Our target was a Burkholderiaceae protein with an antitoxin Xre/MbcA/ParS-like toxin-binding domain.

Target sequence: MTSSDVNPLDTLASDACDLYTALQDTGHRAMDALRAMDPEVVEELLATFESEDRAAGWLISRTIGFGGHSALDLLAQRKREQVMDVIHHLRYGFCA

The binder was an antibody Fv, with its heavy chain (HC) and light chain (LC) each numbered sequentially.

Starting design: VH: EVQLQQSGAELVKPGASVKLSCTASGFSITDDFMHWVKQRPEQGLEWIGRIDAEDDDTKYDPKFQGKATITADTSSNTAYLQLSSLTSEDTAVYYCARLRGMYYWGQGTTLTVSS VL: DIVLTQSQKFMSTSVGDRVSVTCKASQNIRKFLAWYQQKPGQSPKALIYSATSRYSGVPDRFTGSGSGTDFTLTISNVQSEDLAEYFCQQDKNAIKTFGGGTKLEIK

In silico complex, binder last:
Amino acid sequence: MTSSDVNPLDTLASDACDLYTALQDTGHRAMDALRAMDPEVVEELLATFESEDRAAGWLISRTIGFGGHSALDLLAQRKREQVMDVIHHLRYGFCA
Amino acid sequence: EVQLQQSGAELVKPGASVKLSCTASGFSITDDFMHWVKQRPEQGLEWIGRIDAEDDDTKYDPKFQGKATITADTSSNTAYLQLSSLTSEDTAVYYCARLRGMYYWGQGTTLTVSS
Amino acid sequence: DIVLTQSQKFMSTSVGDRVSVTCKASQNIRKFLAWYQQKPGQSPKALIYSATSRYSGVPDRFTGSGSGTDFTLTISNVQSEDLAEYFCQQDKNAIKTFGGGTKLEIK
């Protein structure tokens, strides 16, 4: 790529977009894996987010409640109940 | 501290339309779903639908498709339920509720459809 | 389309009694069931979520039980202020449905 013809912010924005897409794809693959390994978690996610896309996106998003880790990170570490607790707070609120 | 304040009672004629409002305080309506629920005497509670005000995504019970339209105005922190082609079957109390588990409820708005 | 059936429309009891309100789902909804109380002239109040969990501030005499298709709300040591209509509600799907309600009368 020649530097004289390209705004560097355009290139960086394009790179970021590609990375967001790859993360979302990874989230969908995680949903597929969870469907085989732990279908109860998938049911909880779909009941809460009402969309495969939203659930996939949430799985790979960094969450302050998880110390900056994603829900997928915690599930991989076998911290299933910690993830389920947060899902229930999202659905039922503070009084749950 | 979370409150849902609904608009006042309505008396309308058959065939008209009405728009009921639900104004939130203590939170932004973009933070979670806003639901509408119908209650007629002897008929119990019927879920109408909900809106995600962040992207205006709506879901409706099929029984209310074409009858109900749910909208939101984030600048006034208000959700709306519009009911069209009113009949006596639309006479009911209408509630708004917040969260996917519907923990927070408004006080209800009585709609009477009478000739 | 998930139908919830509350077979008892009316129940009558006395202060101090134990009563059970039942709810049957037309399909397996695991623990995606809530219970609401509606006192005369008031908005519904959420009691139970996830079939068995009480919301904060709900007296422990209210107990939710069941999973799958058969659910029960049990009220032990019934109090006069428990005069209300009780509704079950499923939240498994985006489209929510309610049971037909059970009116509890206190003699």

The site on the target ran from a helix carrying E40, E43 and E44, past the loop residue E50 and nearby R54, to R91 and Y92 near the C-terminus. Every structure and binding outcome here came from computation, not from measurement.

## Round 1: LC 94 and 96

We began with LC A94P and LC K96R, whose predicted outcome was a gain in binding. Both sat in CDR-L3, facing target E50. Proline packed against it as alanine had, and arginine kept lysine's salt bridge, so the contacts alone didn't explain the gain. A stiffer loop or arginine's broader charged group may have helped. This became the running best.

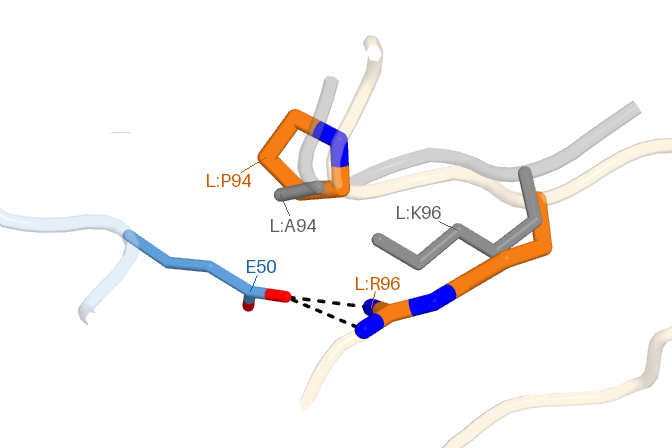
LC A94P and K96R beside target E50, with old side chains gray, new ones orange and target residues blue. Dashes in these pictures mark polar contacts in a single prediction; the discussion ignores those that don't recur across predictions.

## Round 2: HC 100 and 103, LC 31 and 55

Binding was evaluated for HC R100K, HC Y103T, LC K31N and LC Y55F, which together helped in the model. In CDR-H3, lysine gave up arginine's hydrogen bond to the backbone of target T48, but formed a backbone hydrogen bond with target R91 and eased a like-charge approach to target R54. Threonine traded packing on target C95 for a hydrogen bond to the target's Y92 backbone.

LC N31 just brushed target E44, while LC F55 kept tyrosine's contact with target Y92 but not with C95 or A96. No single swap could take the credit, and all four were carried forward.

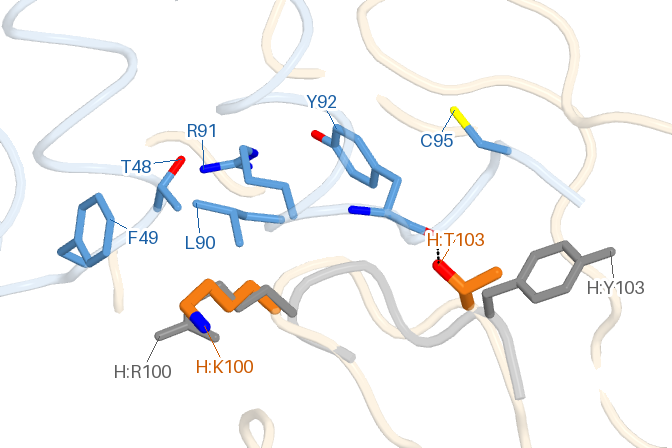
HC R100K and Y103T with target T48, R91, Y92 and C95.

## Round 3: LC 55 and 94

With LC F55S and LC P94E, affinity was estimated to be far lower than that of the running best. No reliable pose emerged. Presumably serine removed a ring from target Y92, while glutamate put a negative charge beside target E50. Neither was kept.

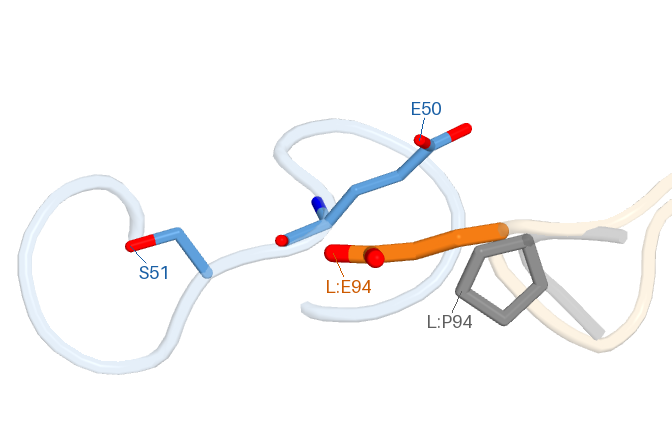
LC P94E, laid onto the earlier design's pose, near target E50 and S51.

## Round 4: LC 32 and 50

LC F32H with LC S50G was predicted to be unfavorable for binding. The CDR-L1 phenylalanine had lain across target E43, E44, A47 and R91, whereas histidine offered only a hydrogen bond to R91. Glycine lost serine's faint touch on target H88. A polar contact seemed poor payment for broad packing, and we dropped the pair.

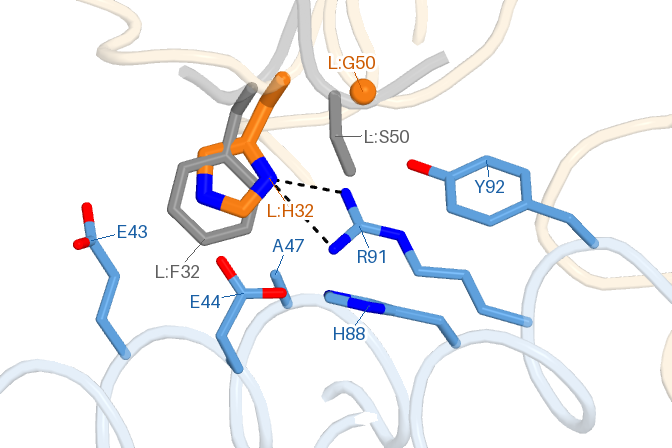
LC F32H and S50G with target E43, E44, A47, H88, R91 and Y92.

## Round 5: HC 100 and 103, LC 31 and 94

The modelled outcome of HC K100Q, HC T103G, LC N31K and LC P94A was a large loss of binding. Glutamine still packed on target R91 but lost the backbone bond there and the contact with target T48. Glycine no longer held target Y92. The LC swaps restored starting residues, with lysine making no lasting contact and alanine still against target E50. The loosened CDR-H3 was a plausible cause, and the running best stood.

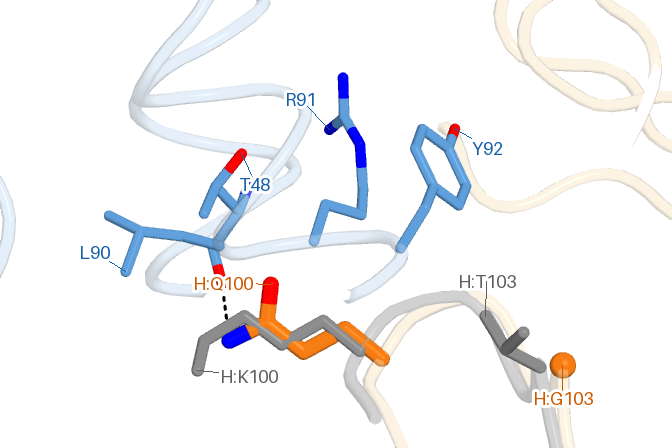
HC K100Q and T103G near target T48, R91 and Y92.

## Round 6: HC 33, 99 and 103, LC 91

Binding was evaluated for HC F33Y, HC L99P, HC T103S and LC D91G, which hurt badly in the prediction. The complex could not be placed with confidence. HC F33 had packed on target E50, and the other three had all engaged target Y92, by packing or hydrogen bonding. Disturbing so much around that tyrosine, with a proline constraining CDR-H3, may have been too much. We discarded the set.

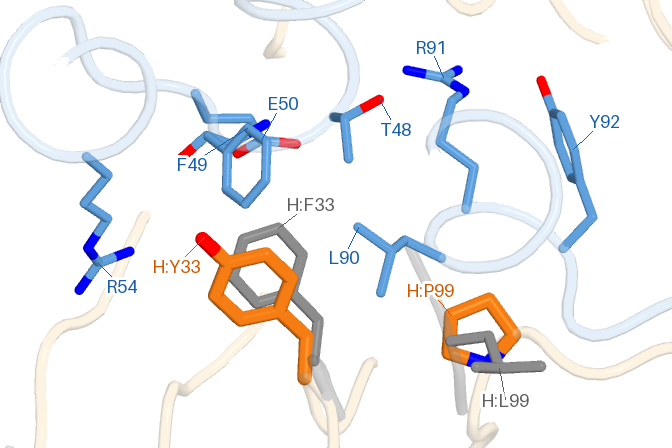
HC F33Y and L99P, laid onto the earlier design's pose, near target E50, R54, R91 and Y92.

## Round 7: HC 55 and 100, LC 30 and 56

For HC D55I, HC K100Q, LC R30Y and LC S56G, estimated affinity fell far below that of the running best, and the pose was uncertain. HC D55 had paired with target R54, and LC R30 with target E40, E43 and E44. Uncharged replacements could not form those salt bridges, a likely cost on top of losing the HC lysine. LC S56 had only grazed the target's tail. None was retained.

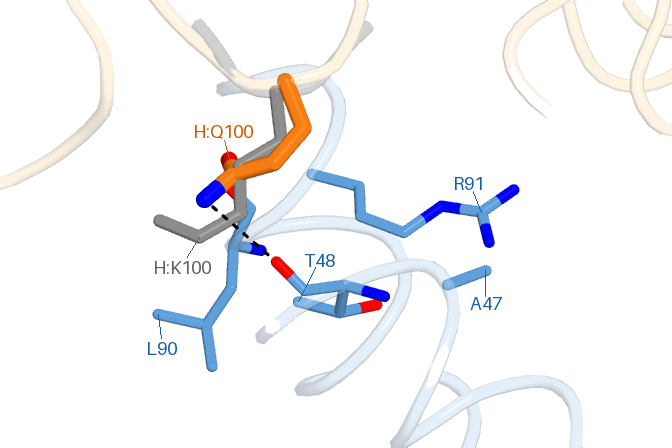
HC K100Q near target A47, T48, L90 and R91.

## Round 8: HC 100

HC K100M, on its own, was computed to be unfavorable. Methionine still packed on target T48 and R91, but the backbone bond to R91 disappeared, as did the salt bridge from LC R30 to target E40. A chain of similar length was apparently not enough without the charge, so lysine stayed.

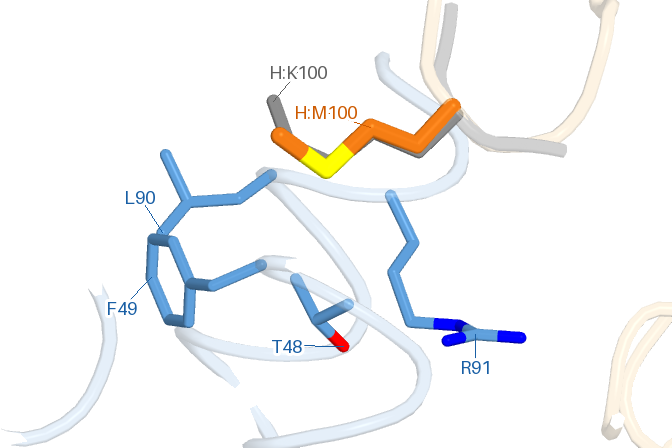
HC K100M with target T48, F49, L90 and R91.

## Round 9: HC 103, LC 93

The predicted outcome of HC T103D and LC N93G was a loss of binding. Aspartate hardly reached target Y92, where threonine had bonded to the backbone, and HC K100 lost its backbone bond to target R91. LC 93 made no stable contact either way, so suspicion fell on the aspartate, though glycine could have loosened CDR-L3. We kept neither.

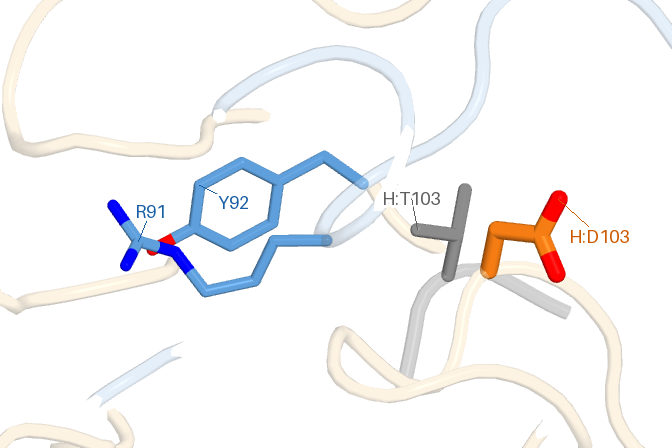
HC T103D beside target R91 and Y92.

## Round 10: HC 50, LC 32

Binding was modelled for HC R50K and LC F32K, which hurt it severely and left no trustworthy pose. HC R50 had formed a salt bridge with target E50, which the shorter lysine might have struggled to reach. At LC 32, a positive charge might have suited the target's glutamates, but it came at the price of the ring and sat near target R91. Both were set aside.

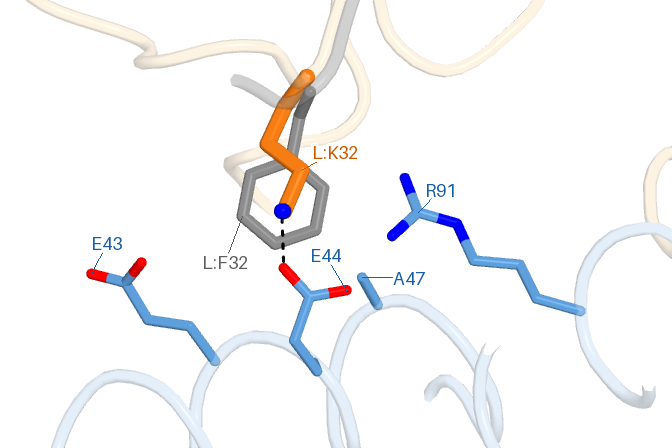
LC F32K near target E43, E44, A47 and R91.

## Round 11: HC 57 and 99

The affinity of the HC D57Y and HC L99V variant was estimated to be close to that of the running best. In CDR-H2, tyrosine exchanged a salt bridge with target R54 for a hydrogen bond to the target's E50 backbone. Valine packed on target Y92 as leucine had. Elsewhere, HC Y104 gained a bond to the backbone of target G93, while LC R30 lost its bridge to target E40. The changes seemed to cancel, and the running best remained.

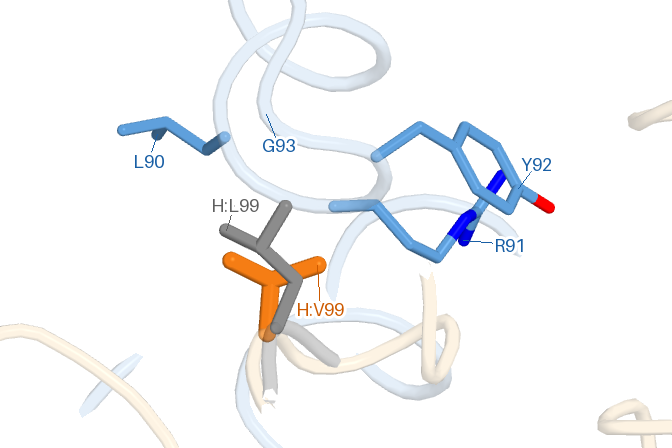
HC L99V near target L90, R91, Y92 and G93.

## Round 12: HC 33

HC F33Y alone was predicted to be neutral for binding. The CDR-H1 ring still packed on target E50, and its new hydroxyl bonded to target R54, but HC D52 stopped packing against that arginine. This swap was therefore unlikely to explain round 6 by itself. Phenylalanine stayed.

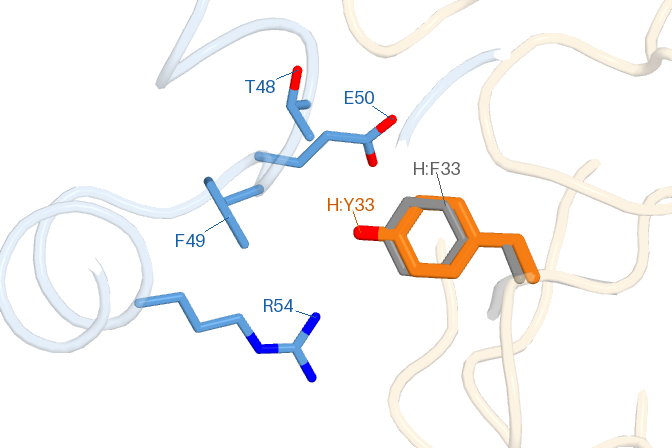
HC F33Y with target T48, F49, E50 and R54.

## Round 13: HC 57

The computed outcome of HC D57W was a gain in binding. Aspartate's salt bridge to target R54 gave way to a broad indole ring lying against target E50, S51 and R54. With HC D52 and D55 still pairing with that arginine, extra surface was probably worth more than another acid. This became the running best.

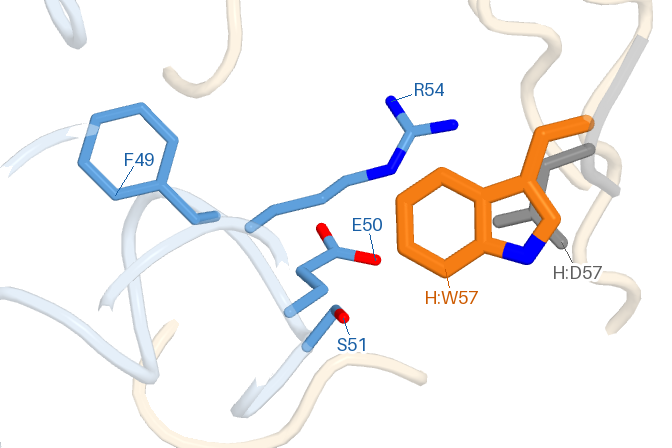
HC D57W against target F49, E50, S51 and R54.

## Round 14: LC 50 and 95

Binding was evaluated for LC S50V and LC I95L, which helped in the prediction. In CDR-L2, serine had only skimmed target H88 and Y92, while valine packed against both rings. LC 95 had no steady contact before or after, making valine the likelier contributor, although it was not tested alone. Both were carried forward.

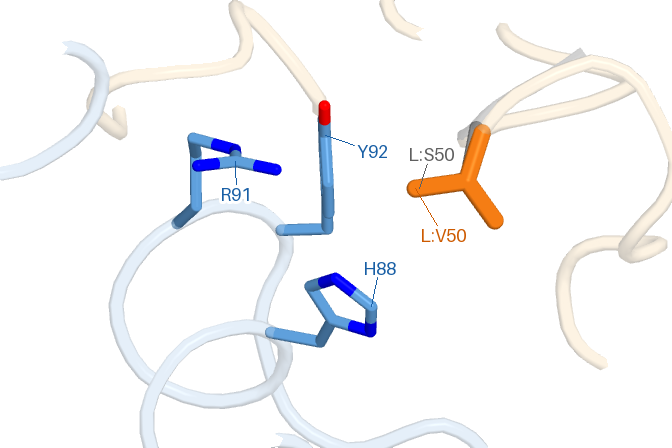
LC S50V beside target H88, R91 and Y92.

## Round 15: LC 32 and 55

With LC F32W and LC F55L, affinity was estimated to be far lower than that of the running best. Tryptophan kept the packing on target E43, E44 and A47 but lost R91, and LC K92 lost its salt bridge to target E43. Leucine scarcely met target Y92, where phenylalanine had packed. Shape seemed to matter beyond hydrophobicity, and both phenylalanines stayed.

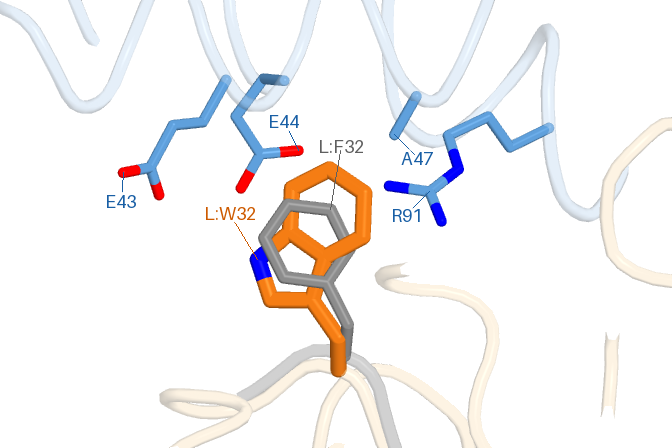
LC F32W with target E43, E44, A47 and R91.

## Round 16: LC 49 and 50

LC Y49M with LC V50S was predicted to be unfavorable. Methionine, in the framework, still packed on target Y92 as tyrosine had. Serine, however, lost target H88 and only grazed Y92. That fitted our reading of round 14, though the missing LC ring could also have mattered. The pair was dropped.

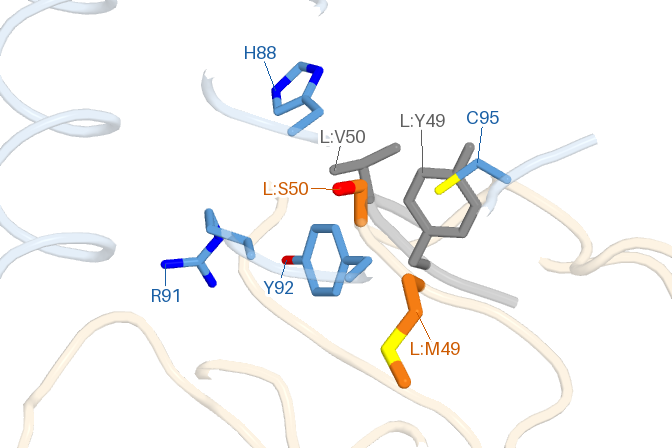
LC Y49M and V50S near target H88, R91, Y92 and C95.

## Round 17: HC 57 and 101

The modelled outcome of HC W57Y and HC G101W was a large loss of binding. Tyrosine kept only a glancing contact with target R54, giving up tryptophan's packing on target E50 and S51. At HC 101, tryptophan reached target Y92 but lost glycine's backbone bond to target R91, perhaps because its bulk displaced the loop. Neither was adopted.

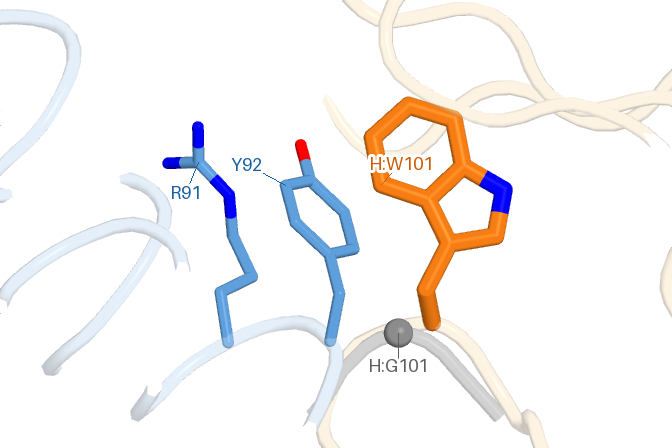
HC G101W beside target R91 and Y92.

## Round 18: HC 101, LC 50

Binding was evaluated for HC G101L and LC V50K, which neither helped nor hurt in the model. Leucine kept the backbone bond to target R91 and added packing on target Y92. Lysine preserved valine's packing on target H88 and Y92 and hydrogen-bonded to H88. The loss of LC D91's bond to target Y92 may have offset these additions, and the running best stood.

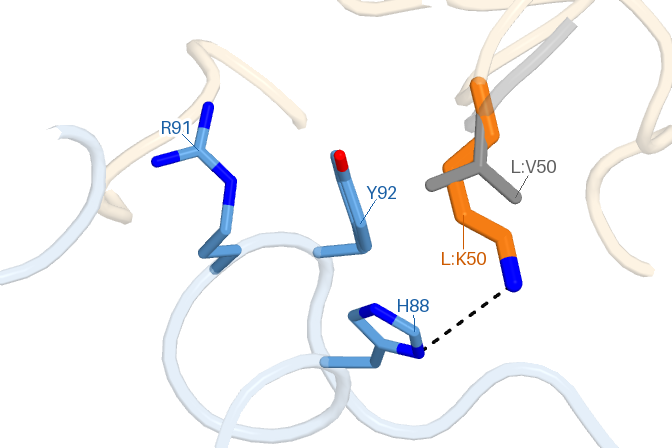
LC V50K with target H88, R91 and Y92.

## What the predictions favored

The overall best came from round 14. It carried HC D57W, R100K and Y103T, with LC K31N, S50V, Y55F, A94P, I95L and K96R. Its modelled interface was confident, and its predicted binding was far better than the starting design's.

Final design: VH: EVQLQQSGAELVKPGASVKLSCTASGFSITDDFMHWVKQRPEQGLEWIGRIDAEDDWTKYDPKFQGKATITADTSSNTAYLQLSSLTSEDTAVYYCARLKGMTYWGQGTTLTVSS VL: DIVLTQSQKFMSTSVGDRVSVTCKASQNIRNFLAWYQQKPGQSPKALIYVATSRFSGVPDRFTGSGSGTDFTLTISNVQSEDLAEYFCQQDKNPLRTFGGGTKLEIK

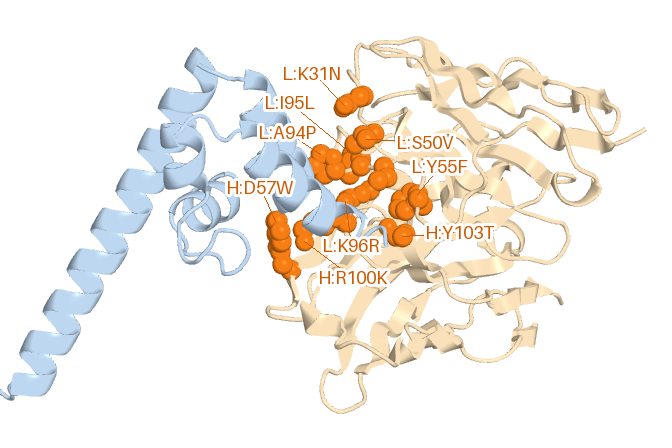
The whole final complex, with the target pale blue, the binder pale orange and side chains that differ from the start as orange spheres.

On the target's charged side, the predictions favored complementary charges. LC R30 and K92 met the acidic helix, while HC R50, HC K59 and LC R96 paired with target E50, with HC F33 and LC P94 packed alongside. HC D52 and D55 answered target R54, leaving HC 57 free for tryptophan's broad surface.

Around target R91 and Y92, they favored close packing and backbone hydrogen bonds. That meant phenylalanine at LC 32 and 55, tyrosine at LC 49, a side chain at LC 50 large enough to pack on target H88, and LC D91 bonding to target Y92. In CDR-H3, it meant an aliphatic residue at HC 99, lysine at HC 100, threonine at HC 103, and an HC 101 that preserved the backbone bond to target R91.

Most unfavorable swaps came in groups, so the warnings were tentative. The predictions argued against putting an acid beside target E50, neutralizing HC K100 or the charged partners of the acidic helix, replacing the LC phenylalanines, and adding bulk that cost an existing hydrogen bond.